# Fitting an antibody to a response regulatory domain

An antibody covering a surface of mixed oily and charged side chains faces a chemical trade-off. Burying hydrocarbon is favorable, but burying a charge without a partner is costly. This site on a bacterial response regulatory domain-containing protein posed that problem across its helices and loops.

Target sequence: METIGKVLLVEAKKCDREVLPKLLKCLGFQTIVAENTEEALSLLKSNEGNKIDAILLSVEILNTNALDLIEWLRKRHKDDEIIISSCEPLDELLCNTLGVAFVQKPITNFKTIDIALSNAILNRKARSQK

Starting antibody Fv: VH: EVQLVQSGAEVKKPGSSVKVSCKASGYTFDDYPINWVRQAPGQGLEWMGEIFALNDMTFYAQKFQGRVTITADKSTSTAYMELSSLRSEDTAVYYCARLVREYYYIYSLDYWGQGTTVTVSS VL: DIQMTQSPSSLSASVGDRVTITCRISENADDNLAWYQQKPGKAPKLLIYAADNLEDGVPSRFSGSGSGTDFTLTISSLQPEDFATYYCQHDSLDTTTFGQGTKLEIK

Predicted starting complex, target first:
Amino acid sequence: METIGKVLLVEAKKCDREVLPKLLKCLGFQTIVAENTEEALSLLKSNEGNKIDAILLSVEILNTNALDLIEWLRKRHKDDEIIISSCEPLDELLCNTLGVAFVQKPITNFKTIDIALSNAILNRKARSQK
Amino acid sequence: EVQLVQSGAEVKKPGSSVKVSCKASGYTFDDYPINWVRQAPGQGLEWMGEIFALNDMTFYAQKFQGRVTITADKSTSTAYMELSSLRSEDTAVYYCARLVREYYYIYSLDYWGQGTTVTVSS
Amino acid sequence: DIQMTQSPSSLSASVGDRVTITCRISENADDNLAWYQQKPGKAPKLLIYAADNLEDGVPSRFSGSGSGTDFTLTISSLQPEDFATYYCQHDSLDTTTFGQGTKLEIK
Repeated sequence: METIGKVLLVEAKKCDREVLPKLLKCLGFQTIVAENTEEALSLLKSNEGNKIDAILLSVEILNTNALDLIEWLRKRHKDDEIIISSCEPLDELLCNTLGVAFVQKPITNFKTIDIALSNAILNRKARSQK
Repeated sequence: EVQLVQSGAEVKKPGSSVKVSCKASGYTFDDYPINWVRQAPGQGLEWMGEIFALNDMTFYAQKFQGRVTITADKSTSTAYMELSSLRSEDTAVYYCARLVREYYYIYSLDYWGQGTTVTVSS
Repeated sequence: DIQMTQSPSSLSASVGDRVTITCRISENADDNLAWYQQKPGKAPKLLIYAADNLEDGVPSRFSGSGSGTDFTLTISSLQPEDFATYYCQHDSLDTTTFGQGTKLEIK
């Protein structure tokens, strides 16, 4: 299957940095991995950032750094290109309030993450065509 | 060439269990989910469940929850479906099929096994 | 629960006829619908995916159309080998649902 988009995966946990890219590849996504939001933001500000189609921020619980990344994207009207994946149920309520896509961890249904990332990529493509 | 080869026909008594195998070849087994679908005589297709061997994600139709167990052995590229507490209405042909991603979040069953007939009678 | 209803449940037709089979889904499926052909004693065979995309090796007399809740499979000129049962299928988040089937018989 040919790749259908490039995903910036932000994941601090080593075992998940090994597992999540494999799942995303099976779903047809190419991945770039960042270990934290600072590294992710650096990539997004570089020329490579223009090639990133969607962002998957994988955390145990949302923190200030994650919220700063969301705000940075919101100022650029790109907050519909990020998916938050978190273990904390209260983070879903926060994401719903912010209008940001959310996927509960652990990922027990691969189609959930496929839908979320696909929609993010399609949002980006629709914006670029206008 | 993608192939799914299933185990042979079985005759079972009510209350027993059956385990059907589905051996995959011609592709990377771990990369594609396997679905189980049955068809009672003269009836339509009925989905039973799905397994993604990559991470052992399984899903079961509500009707079969508690009676069906779907597993996979990556080392032999084989999926299994076990149905317990068999009843006469479980008499059917049981199929395995490969799930493929066609387009953004759209999936279809592109290759099917030959089917395994399970007959439940006293 | 997702309900999928095919119409008609059965029909008789002659070689050369144009046949239309419909599938209605109880929720919006966008273009996430597949069509399968099943001959007696054989496994189903994928014909159409994503509503209107023909699977490789399927004759061009088969076509699909529709989106949302209403979908159509058309056979433009029936051949003897087309007499079979046809199923629509929708794959949702954690379930897969088939229509009840349409049996196409020779007249």

No experiments stand behind these structures or binding outcomes; all are predictions. HC and LC mark the antibody's heavy and light chains, and residues without either label belong to the target. Numbering is sequential along each chain. Each design was built on, and compared with, the best design so far, and only improvements were carried forward.

## The heavy-chain loops around Asp114

The first design combined HC p.Asp31His + p.Arg101Gly + p.Tyr107Phe. HC Asp31 had rested on Cys26. HC Arg101 had formed a salt bridge with Asp114 and hydrogen bonds to Ser118 and the Leu27 backbone, while HC Tyr107 had touched Phe110 and Lys111 and hydrogen-bonded to Asp114. The prediction was that these substitutions probably left the antibody binding far less tightly. No reliable bound arrangement emerged, perhaps because Asp114 lost both partners.

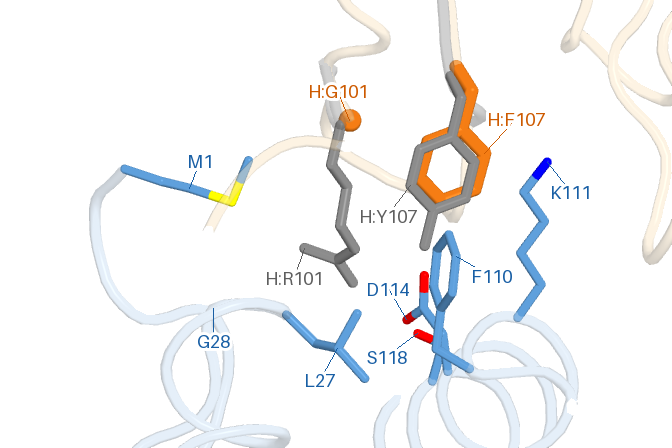
HC p.Arg101Gly + p.Tyr107Phe overlaid on the earlier pose near Leu27, Phe110 and Asp114, with old side chains gray, new ones orange and target residues blue. These views use one predicted model apiece and draw its polar contacts as dashes; some don't hold up in repeat predictions, and the text doesn't count them.

HC p.Tyr105His changed a ring that lay against Ile115. Introducing it lowered the predicted affinity and left the antibody's placement uncertain. The smaller, more polar histidine may have covered isoleucine poorly.

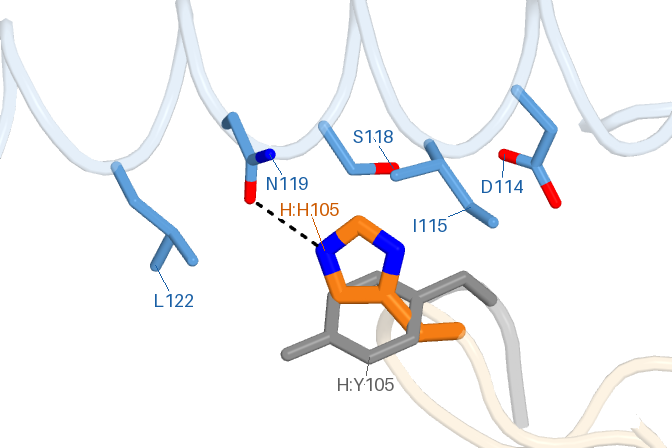
HC p.Tyr105His near Asp114, Ile115 and Ser118.

HC p.Arg101Asn + p.Tyr104Phe + p.Tyr105Lys altered the Asp114 salt bridge, the Ile115 contact and HC Tyr104, which had lain across Ile4, Ser118, Ile121 and Leu122. Put simply, this antibody was predicted to stick far less tightly. It found no dependable position. Asparagine lacks arginine's reach and charge, and lysine may have suited Ile115 badly, but the effects could not be separated.

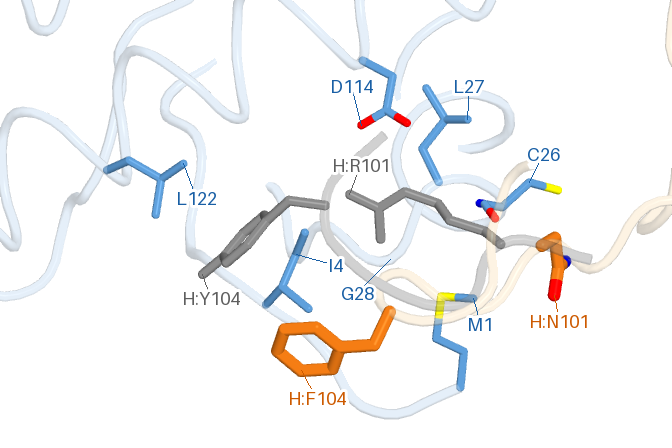
HC p.Arg101Asn + p.Tyr104Phe overlaid on the earlier pose near Ile4, Leu27, Asp114 and Leu122.

## CDR-H2 and the surface around Phe110

HC p.Phe59Thr replaced a ring touching Asn109 and Phe110. The computed outcome was a more stable complex, making this the best design so far. Threonine only grazed Asn109, so its contacts did not explain the gain, though removing bulk may have let neighboring residues settle.

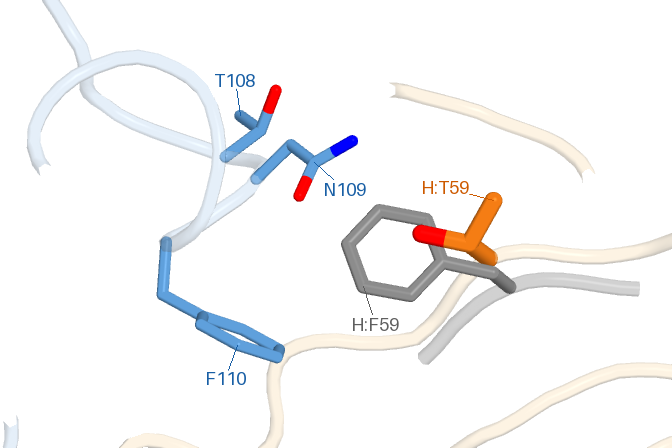
HC p.Phe59Thr beside Thr108, Asn109 and Phe110.

With HC Thr59 retained, HC p.Phe52Ser removed a ring that contacted Leu23, Cys26 and Phe110. Predicted affinity went sharply down, and no convincing complex formed. Serine was probably too small and polar to fill this hydrophobic patch.

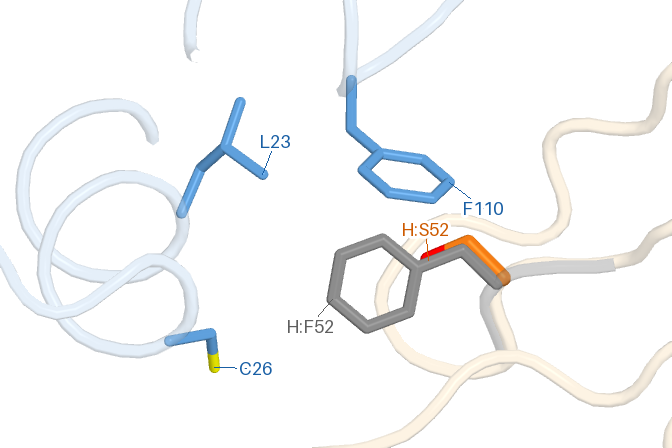
HC p.Phe52Ser overlaid on the earlier pose among Leu23, Cys26 and Phe110.

Next came HC p.Pro33Phe + p.Met57Lys + p.Tyr105Arg. The proline had touched Phe110, the methionine had stretched along Ile107 through Phe110, and the tyrosine had met Ile115 and Ser118. Modeling suggested that the antibody lost much of its affinity. Its position was unresolved; crowding at Phe110 and new charges against nonpolar surface were both plausible causes.

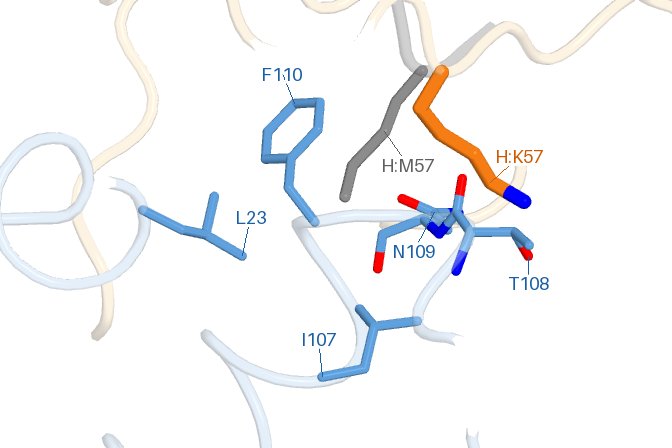
HC p.Met57Lys overlaid on the earlier pose along Ile107, Thr108, Asn109 and Phe110.

HC p.Glu50Trp replaced an acid that touched Phe110 and formed a salt bridge with Lys111. By the prediction, the antibody probably bound about as tightly, and the substitution was not kept. Tryptophan leaned on Asn109 and Phe110, the LC Ser92 backbone gained a hydrogen bond to Lys111, and LC Leu93 lost contact with Ile115. The gains may have offset the losses.

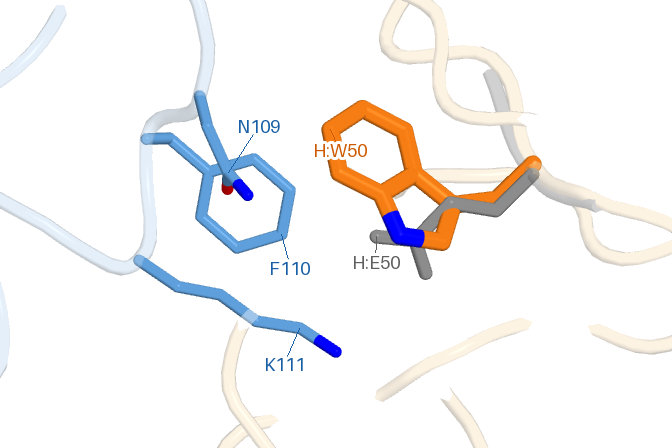
HC p.Glu50Trp beside Asn109, Phe110 and Lys111.

HC p.Leu54Phe enlarged a side chain nestled against Leu23 and Cys26. Introducing it reduced the expected affinity. The phenylalanine made no consistent contact with the target, suggesting that its rigid ring did not fit where leucine had.

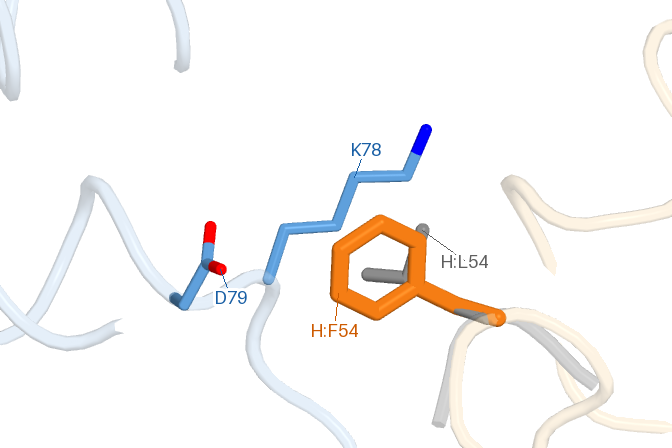
HC p.Leu54Phe near Lys78 and Asp79, with the old antibody overlaid on the new pose.

## Where both chains meet the target

HC p.Leu54Ser + HC p.Tyr107Ile + LC p.Leu93Gly changed that same leucine, the tyrosine bonded to Asp114, and a light-chain contact. LC Leu93 had touched Lys111, Thr112 and Ile115, with its backbone hydrogen-bonded to Asn109. In short, the antibody was expected to stick much more weakly. No trustworthy placement remained, possibly because packing was stripped from several places at once.

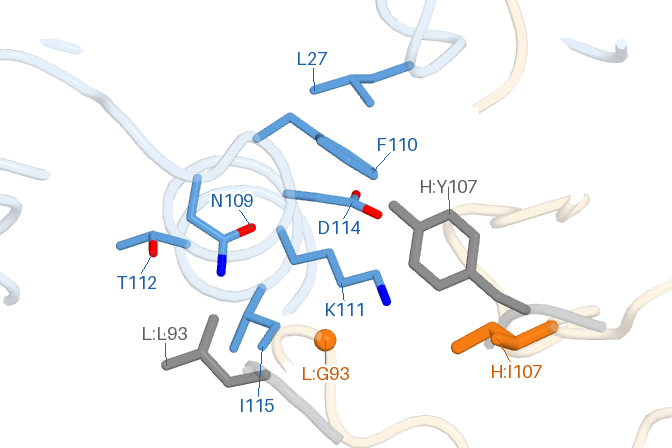
LC p.Leu93Gly + HC p.Tyr107Ile overlaid on the earlier pose near Asn109, Lys111, Asp114 and Ile115.

HC p.Arg101Asn + HC p.Tyr107Leu + LC p.Leu93Glu replaced the arginine, then touching Ile4, Leu27 and Asp114, along with the same tyrosine and light-chain leucine. The modeled outcome was a greatly destabilized complex with no well-defined geometry. Asp114 had presumably lost favorable neighbors while another acid arrived nearby.

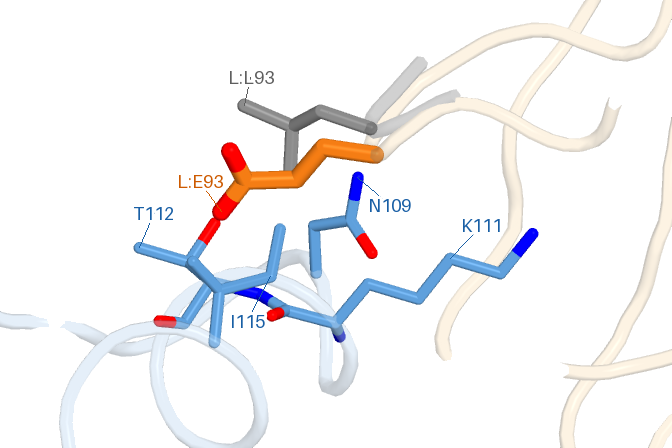
LC p.Leu93Glu overlaid on the earlier pose near Asn109, Lys111, Thr112 and Ile115.

HC p.Tyr107Phe, now alone, removed the hydroxyl bonded to Asp114 from the ring beside Phe110 and Lys111. Computed affinity went down. The ring touched Phe110 and Asp114 without the hydrogen bond, and HC Tyr104 gained a contact with Lys125. This pointed to the hydroxyl's value in satisfying the target's carboxylate.

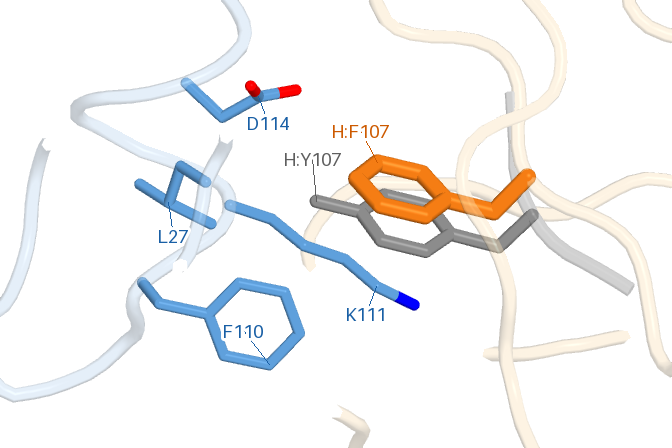
HC p.Tyr107Phe beside Phe110, Lys111 and Asp114.

## The helical faces around Leu23 and Ile115

HC p.Phe52Arg put a charge in place of the ring among Leu23, Cys26 and Phe110. Modeling suggested a large loss of affinity and gave no credible docking. Since both small serine and long arginine fared badly, this position seemed to need nonpolar bulk.

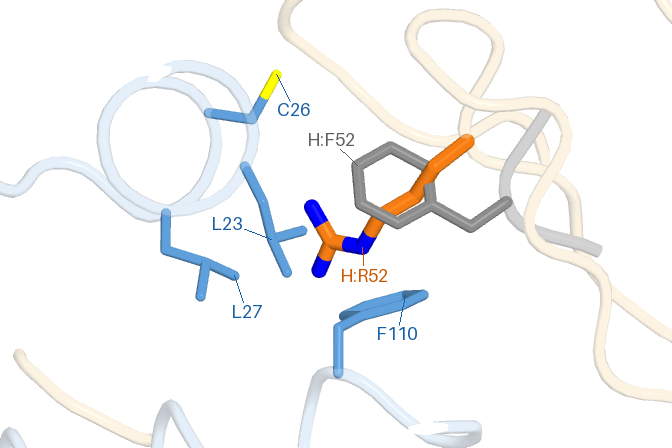
HC p.Phe52Arg among Leu23, Cys26, Leu27 and Phe110.

HC p.Pro33Ile + HC p.Tyr104Phe + LC p.Leu93Arg altered contacts with Phe110, the patch around Ile121, and the Lys111 region, respectively. The antibody probably bound less tightly, according to the prediction. Both new heavy-chain residues kept the old contacts, but LC Arg93 no longer touched Lys111. Elsewhere, HC Leu54 lost its packing against Leu23, as did HC Arg101 against Leu27. Repulsion between LC Arg93 and Lys111 was one possible contributor.

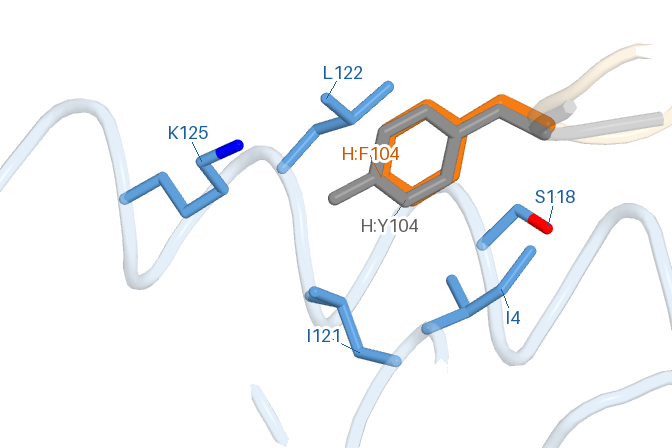
HC p.Tyr104Phe near Ile4, Ser118, Ile121 and Leu122.

HC p.Asn55Val replaced a polar residue that only brushed Val19 and Leu23. Introducing it greatly raised the predicted affinity, and it joined HC Thr59 in the best design so far. Valine settled against Leu23, while HC Leu54 shifted from Leu23 to Lys22. A compact hydrocarbon likely suited this oily surface better than an amide needing hydrogen bonds.

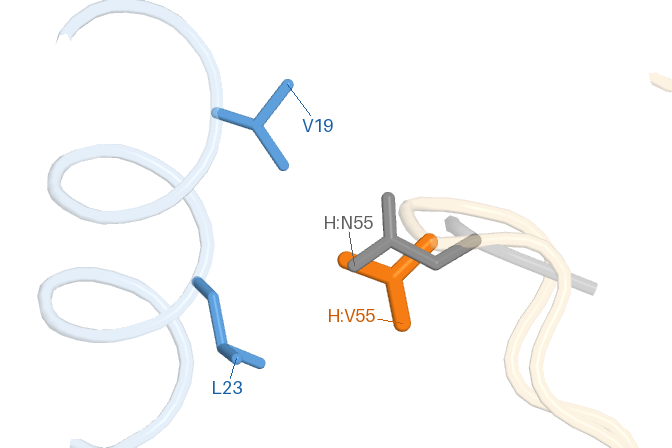
HC p.Asn55Val beside Val19 and Leu23.

HC p.Arg101Lys + HC p.Tyr105Leu + LC p.Asp94Asn followed. The arginine had bonded to Leu27, Asp114 and Ser118; the tyrosine had touched Ile115 and Ser118, with its backbone bonded to Asp114; and the aspartate had scarcely reached Asn109. Put simply, the antibody was predicted to stick more tightly, and all three were kept.

HC Lys101 preserved the Asp114 salt bridge and the bond to the Leu27 backbone, though not the one to Ser118. HC Leu105 lay against Asp114, Ile115 and Ser118 without the backbone bond, LC Asn94 hydrogen-bonded to Asn109, and HC Leu54 lost contact with Cys26. Conserved charge, nonpolar packing and the new hydrogen bond may all have helped, but none was isolated.

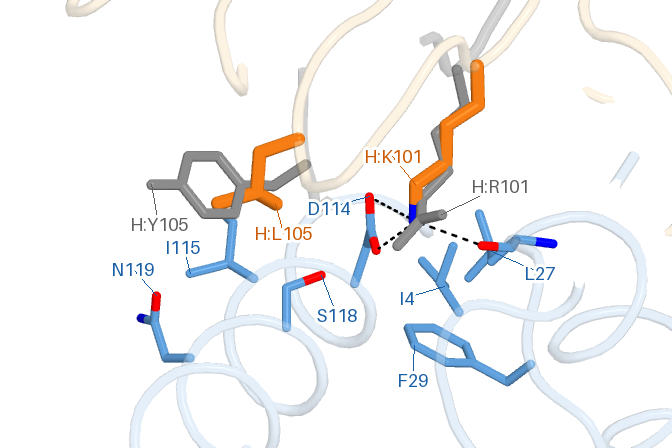
HC p.Arg101Lys + p.Tyr105Leu near Leu27, Asp114, Ile115 and Ser118.

## The whole interface

The best design overall carried HC p.Asn55Val + p.Phe59Thr + p.Arg101Lys + p.Tyr105Leu and LC p.Asp94Asn. It was predicted to bind far more tightly than the start, with a confidently modeled interface.

Final sequence: VH: EVQLVQSGAEVKKPGSSVKVSCKASGYTFDDYPINWVRQAPGQGLEWMGEIFALVDMTTYAQKFQGRVTITADKSTSTAYMELSSLRSEDTAVYYCARLVKEYYLIYSLDYWGQGTTVTVSS VL: DIQMTQSPSSLSASVGDRVTITCRISENADDNLAWYQQKPGKAPKLLIYAADNLEDGVPSRFSGSGSGTDFTLTISSLQPEDFATYYCQHDSLNTTTFGQGTKLEIK

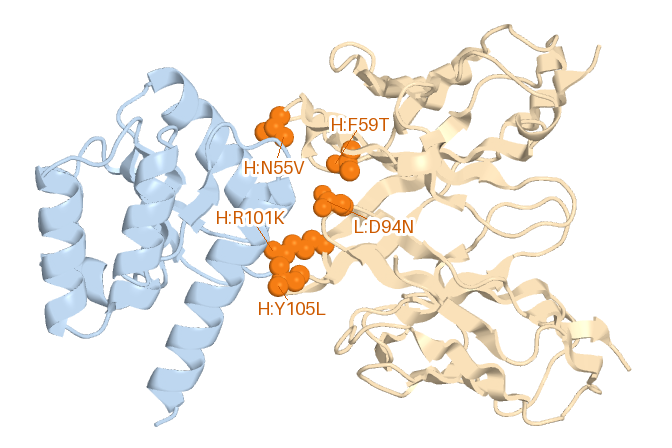
The final complex, with the target pale blue, the antibody pale orange and side chains that differ from the start as orange spheres.

The predictions favored nonpolar cover over Leu23, Cys26 and Phe110, supplied by HC Phe52, HC Leu54 and HC Val55, with HC Pro33 and HC Met57 alongside and a small threonine at HC 59. HC Tyr104, HC Leu105 and LC Leu93 covered the helix carrying Ile115 and Leu122.

They also favored partners for polar groups: a long positive side chain at HC 101 and the HC Tyr107 hydroxyl for Asp114, and possibly an amide at LC 94 for Asn109. HC Glu50 and LC Asp91 paired with Lys111, although tryptophan was tolerated at HC 50.

They disfavored polar or charged residues at HC 52, phenylalanine at HC 54 or HC 107, and histidine at HC 105. Less certainly, because the evidence came from combined substitutions, they argued against short side chains at HC 101 and new charges at HC 57, HC 105 or LC 93.